Redesigning a nanobody against an AraC effector-binding domain

The surface covered by this nanobody was made mostly of helices, with a few loop and strand residues alongside, and it mixed aromatic and aliphatic side chains with polar and acidic ones. It belonged to our target, an AraC effector-binding domain-containing protein from Gammaproteobacteria.

The target sequence: MKEQILETIKAYGFAVRTNNTDEVDPANAKIGELWQGFYEQAFPKLTPDSKVYGVYTNYESDFTGDFDVIACTNALTDNTMDDLVETNIEAGKYLTFSAQGELPQAVIDLWGEVWAYFNAPDCPHTRTYTTDFELYKGETEVEIAIAIQ

The starting nanobody: EVQLVESGGGVVQPGGSLRLSCAASGFTINRYIMSWVRQAPGKGPEWVSSIMPGSDYTLYADSVKGRFTISRDNSKNTLYLQMNSLRPEDTALYYCARDAGGGSGPASFGTYDHSSQGTLVTVSS

Computed backbone of the complex, before any changes:
């Protein structure tokens, strides 16, 4: 893992408001359908230089409250899709975790690492809950960036 | 090889208690969302409870809140479900599962990539 200072990144995509209680219950989970919509509508309109993000933002409080999830990209060939929203990954300091491997297993395992790190009682970092994001850097490479103080 | 092996089911009277155990091998349970799921006769699966990785943060279905307690012993790599004040409607096959989603992007959040075979809990007089 690596500390980074990032500038604001503007992105466009589809959003849902959810919480971890809903997401752990298959009857109430929303994130899978969000990504299905992104794959069907936005993915064909990416450019070779487009980056794909999963953005976590507008936190009510921390990971125990409500938040927005946005499946999004920094560049599209066509912005005419219904319900497309704009979001910002906020400028600031981030702790970045990386993995290489087949998706989705690599990102699943990487989130487990992130949670184990920040939930440890002696964790030296504090999350700010501004914006957090996944960056899909290709077929087998993913990063998770967590906003920190 | 990931394996989940549950135990602790049985027959109990209404108002009674049972404790289920789920021993995991092939992975570290503290690195995943771990869940208890139940399936009553003739019905589909119903999520019961989850525990978040690396923390004491726990989640419960409304139907069991205040009566059931999920916990984890990391030194034994084992998940538990303490079931108190049991009711006839709690009668079901109970199994533990590892959540595949974990808050990830295109991953199948709210789905289970590994589960145990299940242990029957019967609440009747």

Residues were numbered sequentially along each chain, not by an antibody scheme. Nothing was measured: every structure was computed, and every effect rested on a model's assessment of the interface. Each design was made from the running best and compared with it.

1. We began with Gly54Ser, which the prediction flagged as a possible affinity gain. The glycine had only brushed the target's Trp115, Ala116 and Asn119, whereas serine rested against Ala116 and made a backbone hydrogen bond to Asn119. The binder's Arg31 also reached Ala116, while its Ser55 left Asn119. A small side chain apparently fitted this helix better than none, and the design became the running best.

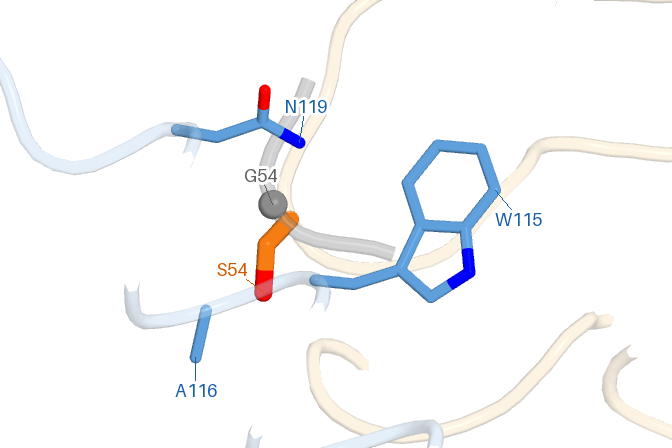
Gly54Ser is shown with the old residue in gray, the new side chain in orange, and target Trp115, Ala116 and Asn119 in blue. In every panel, a dashed line is a polar contact in that particular model; the text follows the consensus of the predictions, so the two can differ.

2. The Arg31His and Ala100Leu form of the binder was predicted to grip the target less tightly. Arginine had leaned on target Ala116, and the shorter histidine met target Gly112 instead. Leucine turned a glancing contact with target Ile108 into proper packing, and binder Asp99 gained target Val24. Losing arginine's reach or charge may have outweighed these additions, but the two changes were not separated. Neither was kept.

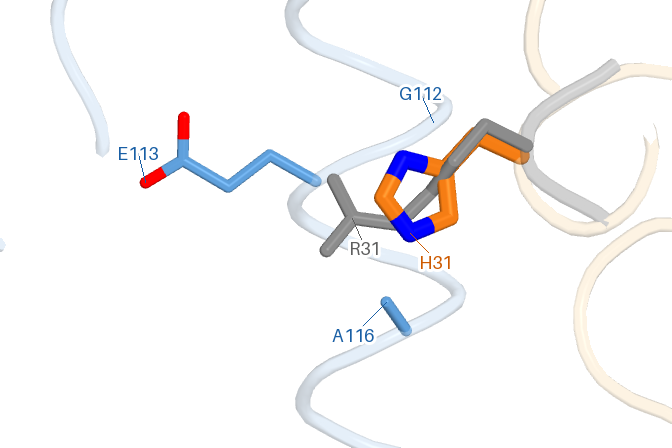
Arg31His is shown beside target Gly112, Glu113 and Ala116.

3. Versus the running best, the Gly103Val and Pro106Leu variant was predicted to be the weaker binder. Gly103 had only grazed target Glu134, and Pro106 had no steady partner in that model. Valine made backbone hydrogen bonds to target Tyr56 and Trp111, while leucine lay against target Leu103 and Tyr136. These new contacts did not explain the loss. Glycine and proline both shape a backbone, so the binder's long loop may have been strained. Both changes were dropped.

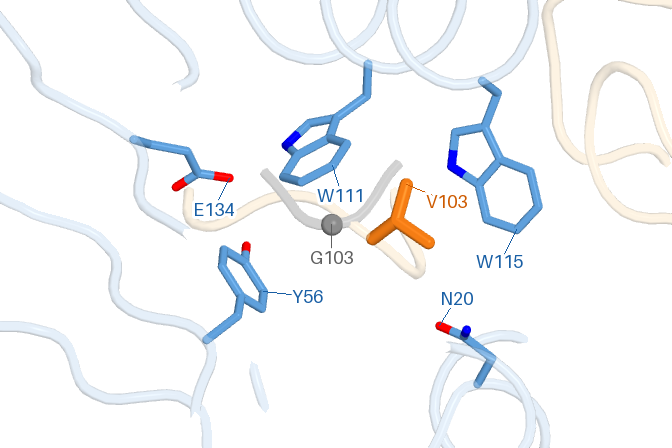
Gly103Val is shown among target Asn20, Tyr56, Trp111, Trp115 and Glu134.

4. With Gly102Arg, recognition of the target was expected to deteriorate. Glycine had lightly touched target Trp111. Arginine skimmed the target's Asn20, Ile31, Tyr56, Phe67 and Trp111 without settling against any. Placing a charge in such largely nonpolar surroundings probably cost more than it returned, and the glycine stayed.

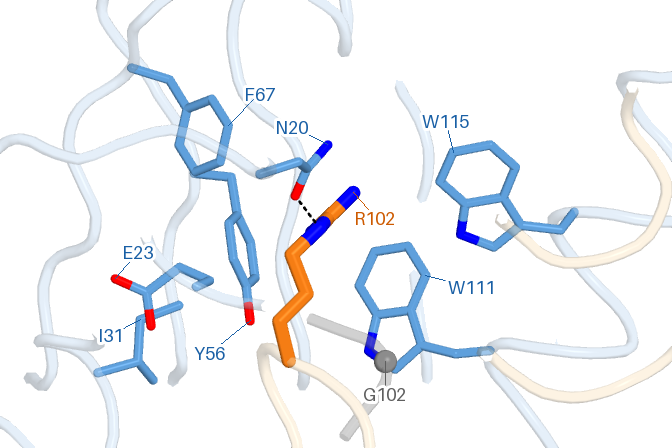
Gly102Arg is shown with target residues including Asn20, Ile31, Tyr56, Phe67 and Trp111.

5. With Met52Phe and Phe109Arg, the modelled complex seemed more tightly bound. Phe52 kept methionine's contacts with target Asn20 and Trp115 and added Val24. Arg109 gave up phenylalanine's packing against target Ile31 and merely brushed Gln36. Binder Tyr32 gained packing with target Asp109, while binder Ile33 and Ser54 lost theirs with Val24 and Ala116, respectively. An aromatic ring spanning two target helices was a plausible source of the gain, though neither change was tried alone. Both entered the running best.

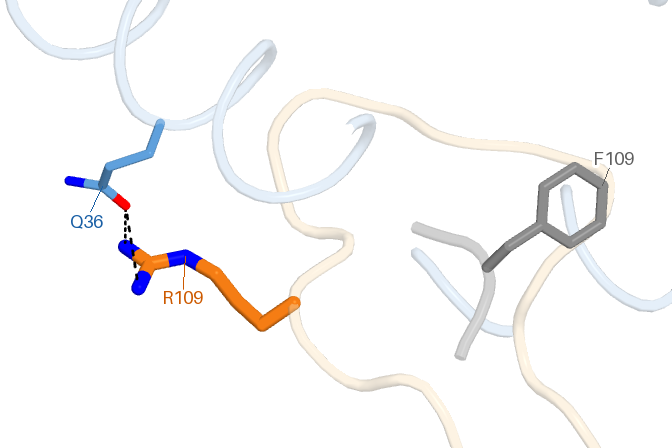
Phe109Arg is shown near target Gln36, with the old binder laid onto the new pose.

6. Ile29Phe drew a computed flag for possible affinity loss. Neither side chain had a steady contact with the target. Elsewhere, binder Arg31 gained target Glu113, but two hydrogen bonds disappeared: the backbone bond from binder Pro53 to target Asn119, and the bond from binder Arg98 to target Gln105. The larger ring may have disturbed the binding loops from within, and it was set aside.

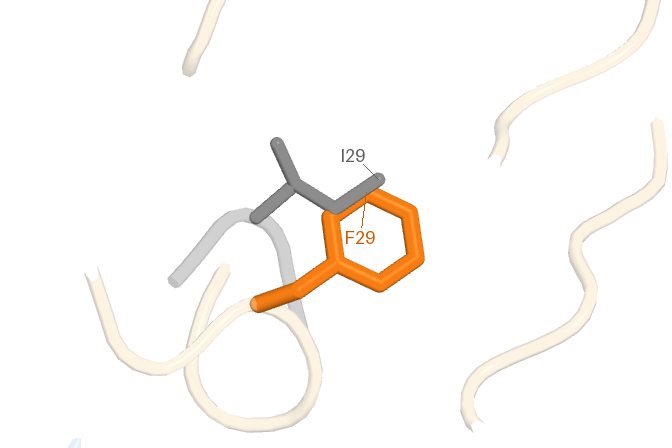
Ile29Phe is shown with no target residue close enough to be drawn.

7. The Ala107Gly and Arg109Tyr form was predicted to hold the target more tightly. Alanine had rested on target Leu103, while glycine only grazed target Pro104. At binder position 109, a faint touch on target Gln36 became one on Gly32. More happened at a distance, where binder Ser54, Ser55 and Leu59 settled against target Ala116, Trp115 and Asn20, respectively. Binder Tyr32 lost its packing with Asp109, and binder Pro53 its backbone bond to Asn119. Perhaps the altered loop let the nanobody seat differently. The pair was carried forward as the new running best.

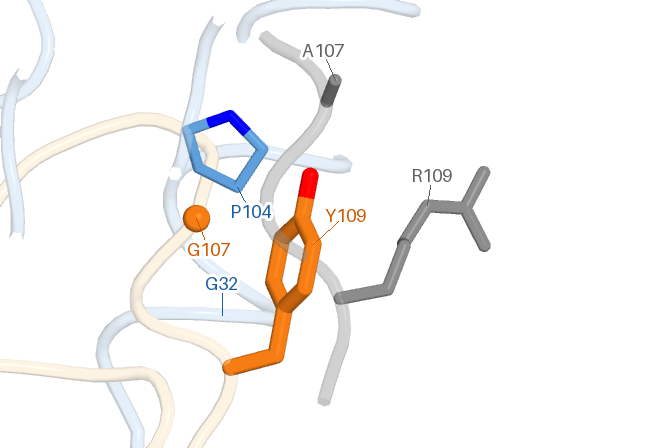
Arg109Tyr and Ala107Gly are shown near target Gly32 and Pro104, with the old binder laid onto the new pose.

8. Against that running best, Pro106Leu alone was computed to be probably the weaker binder. Proline had by now come to lie against target Trp35, and leucine went to target Leu103 instead. Binder Ser54 lost its hold on both Ala116 and Asn119, and binder Ser55 left Trp115, although the binder's Arg31 and Phe52 gained target Gly112 and Phe63. Proline sits well against aromatic rings, and its rigidity may also have helped position the rest of the interface. It was retained.

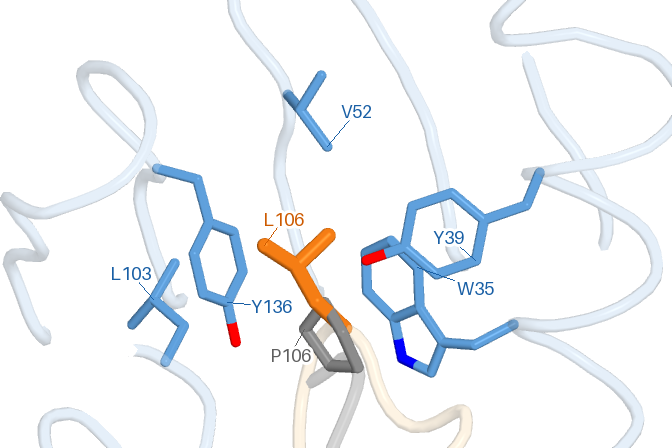
Pro106Leu is shown among target Trp35, Tyr39, Val52, Leu103 and Tyr136.

9. Once Ser50Lys and Gly105Asn were made, predicted recognition deteriorated sharply. Ser50 had sat against target Val24, and Gly105 had made a backbone hydrogen bond to target Tyr136. The variant could not be placed reliably, so its contacts were unknown. A long, charged lysine might have crowded the valine, or asparagine might have spoiled a close backbone approach. Both changes were discarded.

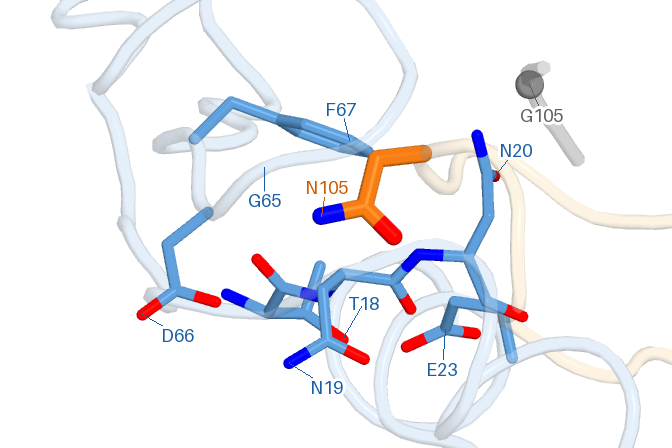
Gly105Asn is shown near target residues including Asn20, Glu23 and Phe67, with the variant laid onto the earlier design's pose.

10. With Arg31Tyr, the modelled complex seemed far more loosely bound. Tyrosine still met target Ala116, as arginine had, but the binder shifted. Its Ser54, Ser55 and Leu59 came away from target Ala116, Trp115 and Asn20, while its Phe52 and Ser54 found packing with Phe63 and Asn119. A rigid, neutral ring seemed a poor substitute for a flexible, positive chain near target Glu113, so arginine remained.

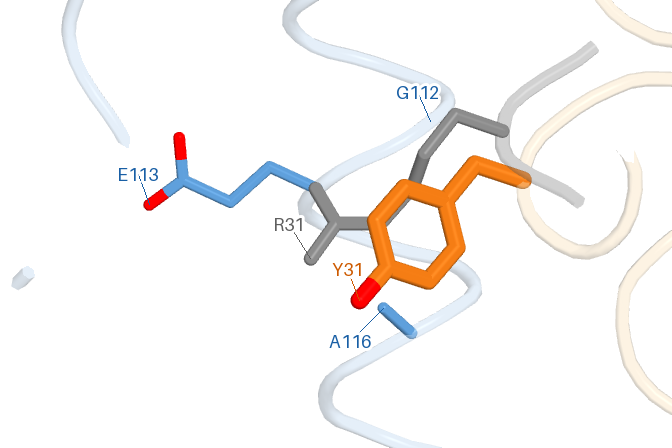
Arg31Tyr is shown beside target Gly112, Glu113 and Ala116.

11. Tyr57Lys with Asp99Met was flagged for a large predicted affinity loss. Tyr57 had lain across target Asn20, Phe63 and Thr64, whereas Asp99 had scarcely reached target Val24. No trustworthy arrangement of the new complex emerged. Removing the broad aromatic contact was one likely cause, although the aspartate could have mattered to the binder's own structure. The running best stood.

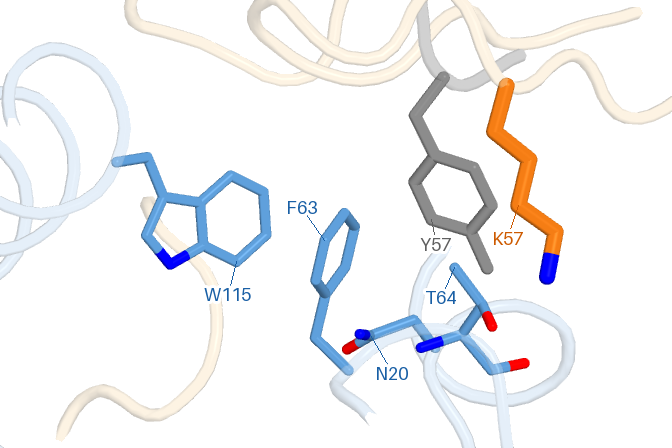
Tyr57Lys is shown with target Asn20, Phe63, Thr64 and Trp115.

12. The Ser108Leu form was predicted to grip the target about as tightly as the running best. Serine had no steady partner, and leucine reached target Pro104. That extra hydrophobic contact apparently added little, perhaps because it buried little surface, and the change was not adopted.

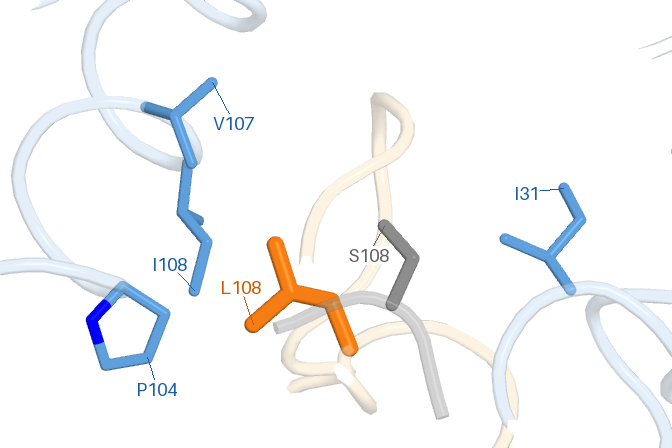
Ser108Leu is shown near target Ile31, Pro104, Val107 and Ile108.

13. Compared with the running best, the Pro53Trp and Ser54Ile variant was predicted to be much the weaker binder. Tryptophan kept proline's contact with target Trp115 and added Phe63 and Asn119, including a backbone hydrogen bond to the latter. Isoleucine also met Phe63 and Asn119, but lost serine's hydrogen bond and its contact with Ala116. Binder Ala100 gained target Ile108, yet binder Phe52 and Ser55 both left Trp115, and binder Leu59 left Asn20. The bulkier pair seemed to make contacts at its neighbours' expense, and was rejected.

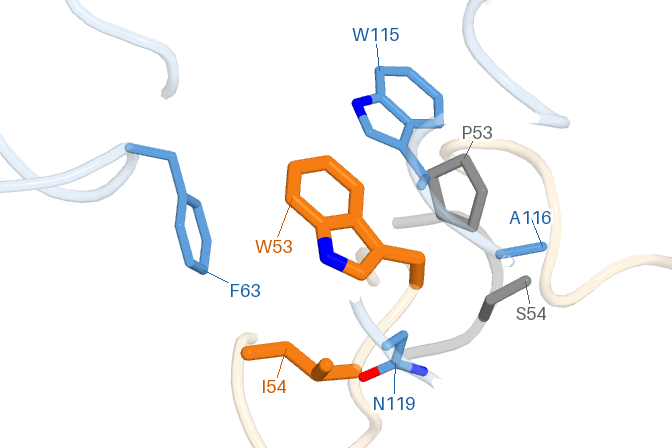
Pro53Trp and Ser54Ile are shown with target Phe63, Trp115, Ala116 and Asn119.

14. After Arg31Lys and Tyr109Arg, recognition was expected to continue essentially unaltered. Lysine traded arginine's packing against target Ala116 for a light touch on Gly112. Arg109 skimmed target Gly32 just as tyrosine had, and binder Tyr57 gained target Trp115. Unless the two effects cancelled, binder position 31 accepted another flexible, positive chain, and position 109 was fairly permissive. Neither change was carried forward.

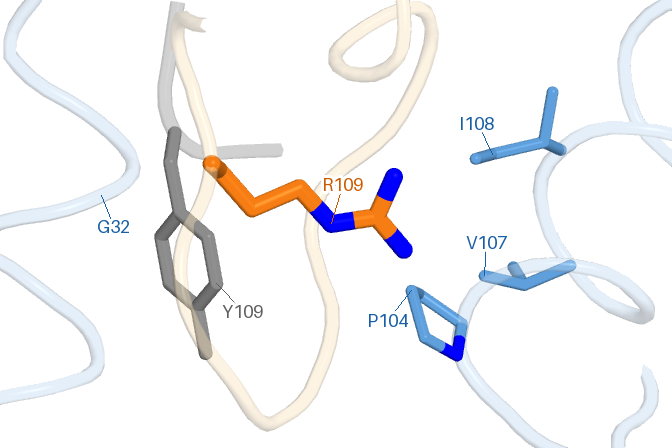
Tyr109Arg is shown near target Gly32, Pro104, Val107 and Ile108.

15. With Tyr57Trp, the computed complex seemed more loosely bound. Tryptophan covered the same target residues as tyrosine: Asn20, Phe63 and Thr64. Binder Arg31 and Tyr32 gained packing with target Gly112 and Asp109, and binder Pro53 regained its backbone bond to Asn119. However, the binder's Ser54, Ser55 and Leu59 lost their packing with Ala116, Trp115 and Asn20. The larger ring probably nudged this stretch out of place, and tyrosine was kept.

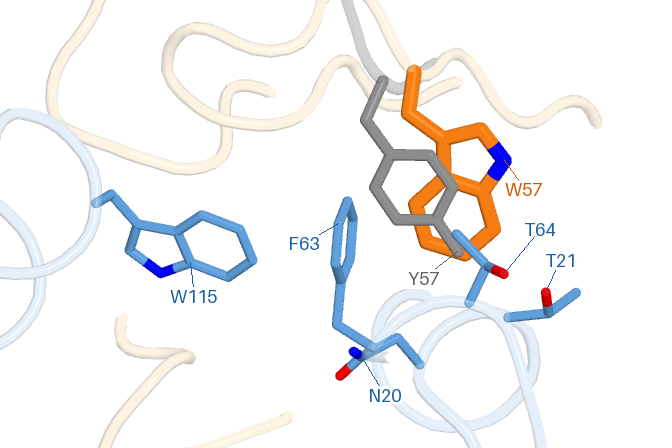
Tyr57Trp is shown among target Asn20, Thr21, Phe63, Thr64 and Trp115.

16. For Phe52Leu with Pro106Leu, the prediction flagged a large possible affinity loss. Leu52 kept target Asn20 but exchanged Val24 and Trp115 for Phe63. Leu106 gave up target Trp35 and only grazed Val107. Binder Ser54 moved from Ala116 and Asn119 to Phe63, and binder Ser55 left Trp115. New contacts from binder Arg31 to Gly112 and binder Pro53 to Asn119 did not compensate. Since Pro106Leu alone had cost less, removing the ring at position 52 probably added to the damage. Neither change was kept.

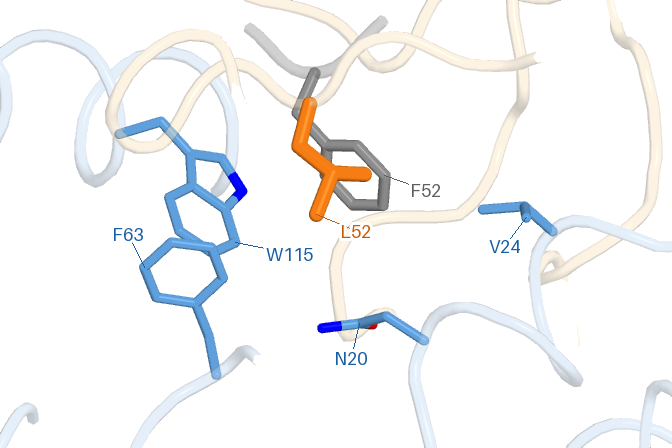
Phe52Leu is shown with target Asn20, Val24, Phe63 and Trp115.

The overall best was design 7, which differed from the start by Met52Phe, Gly54Ser, Ala107Gly and Phe109Tyr. It was predicted to bind far better than the starting nanobody, with a confidently modelled interface.

Its sequence: EVQLVESGGGVVQPGGSLRLSCAASGFTINRYIMSWVRQAPGKGPEWVSSIFPSSDYTLYADSVKGRFTISRDNSKNTLYLQMNSLRPEDTALYYCARDAGGGSGPGSYGTYDHSSQGTLVTVSS

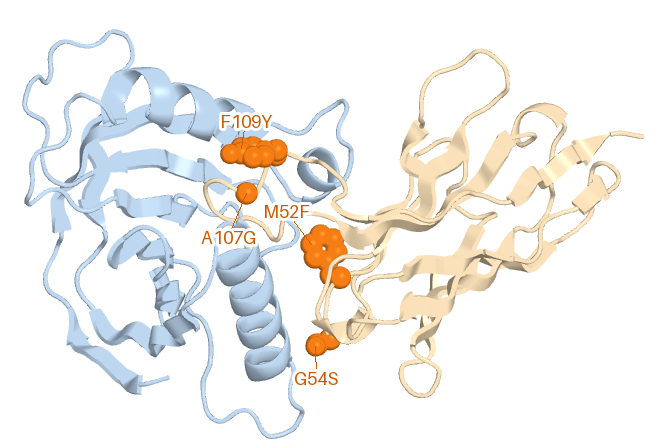
The whole final complex is shown with the target in pale blue, the binder in pale orange, and the side chains that differ from the start as orange spheres.

So what did this target want? The predictions favored phenylalanine at binder position 52, spanning target Asn20, Val24 and Trp115, and tyrosine at 57, across target Asn20, Phe63 and Thr64. Between them, they favored the compact Pro53, Ser54 and Ser55 against the target helix bearing Trp115, Ala116 and Asn119. The binder's Trp47, Ser50 and Leu59 surrounded target Val24, while its Tyr32 met Ile108 and hydrogen-bonded to Asp109. Binder position 31 appeared to suit a flexible, positive side chain.

In the binder's long loop, the predictions favored proline at 106 against target Trp35, and the best design used small residues at 104 and 105 for backbone hydrogen bonds to target Tyr56 and Tyr136. Binder positions 108 and 109 looked more tolerant. The predictions argued against arginine at 102, leucine at 106, rings at 29 or 31, and extra bulk at 57 or at 53 and 54 together. Above all, they favored preserving the close fit around target Trp115 and Ala116 over adding contacts that disturbed it.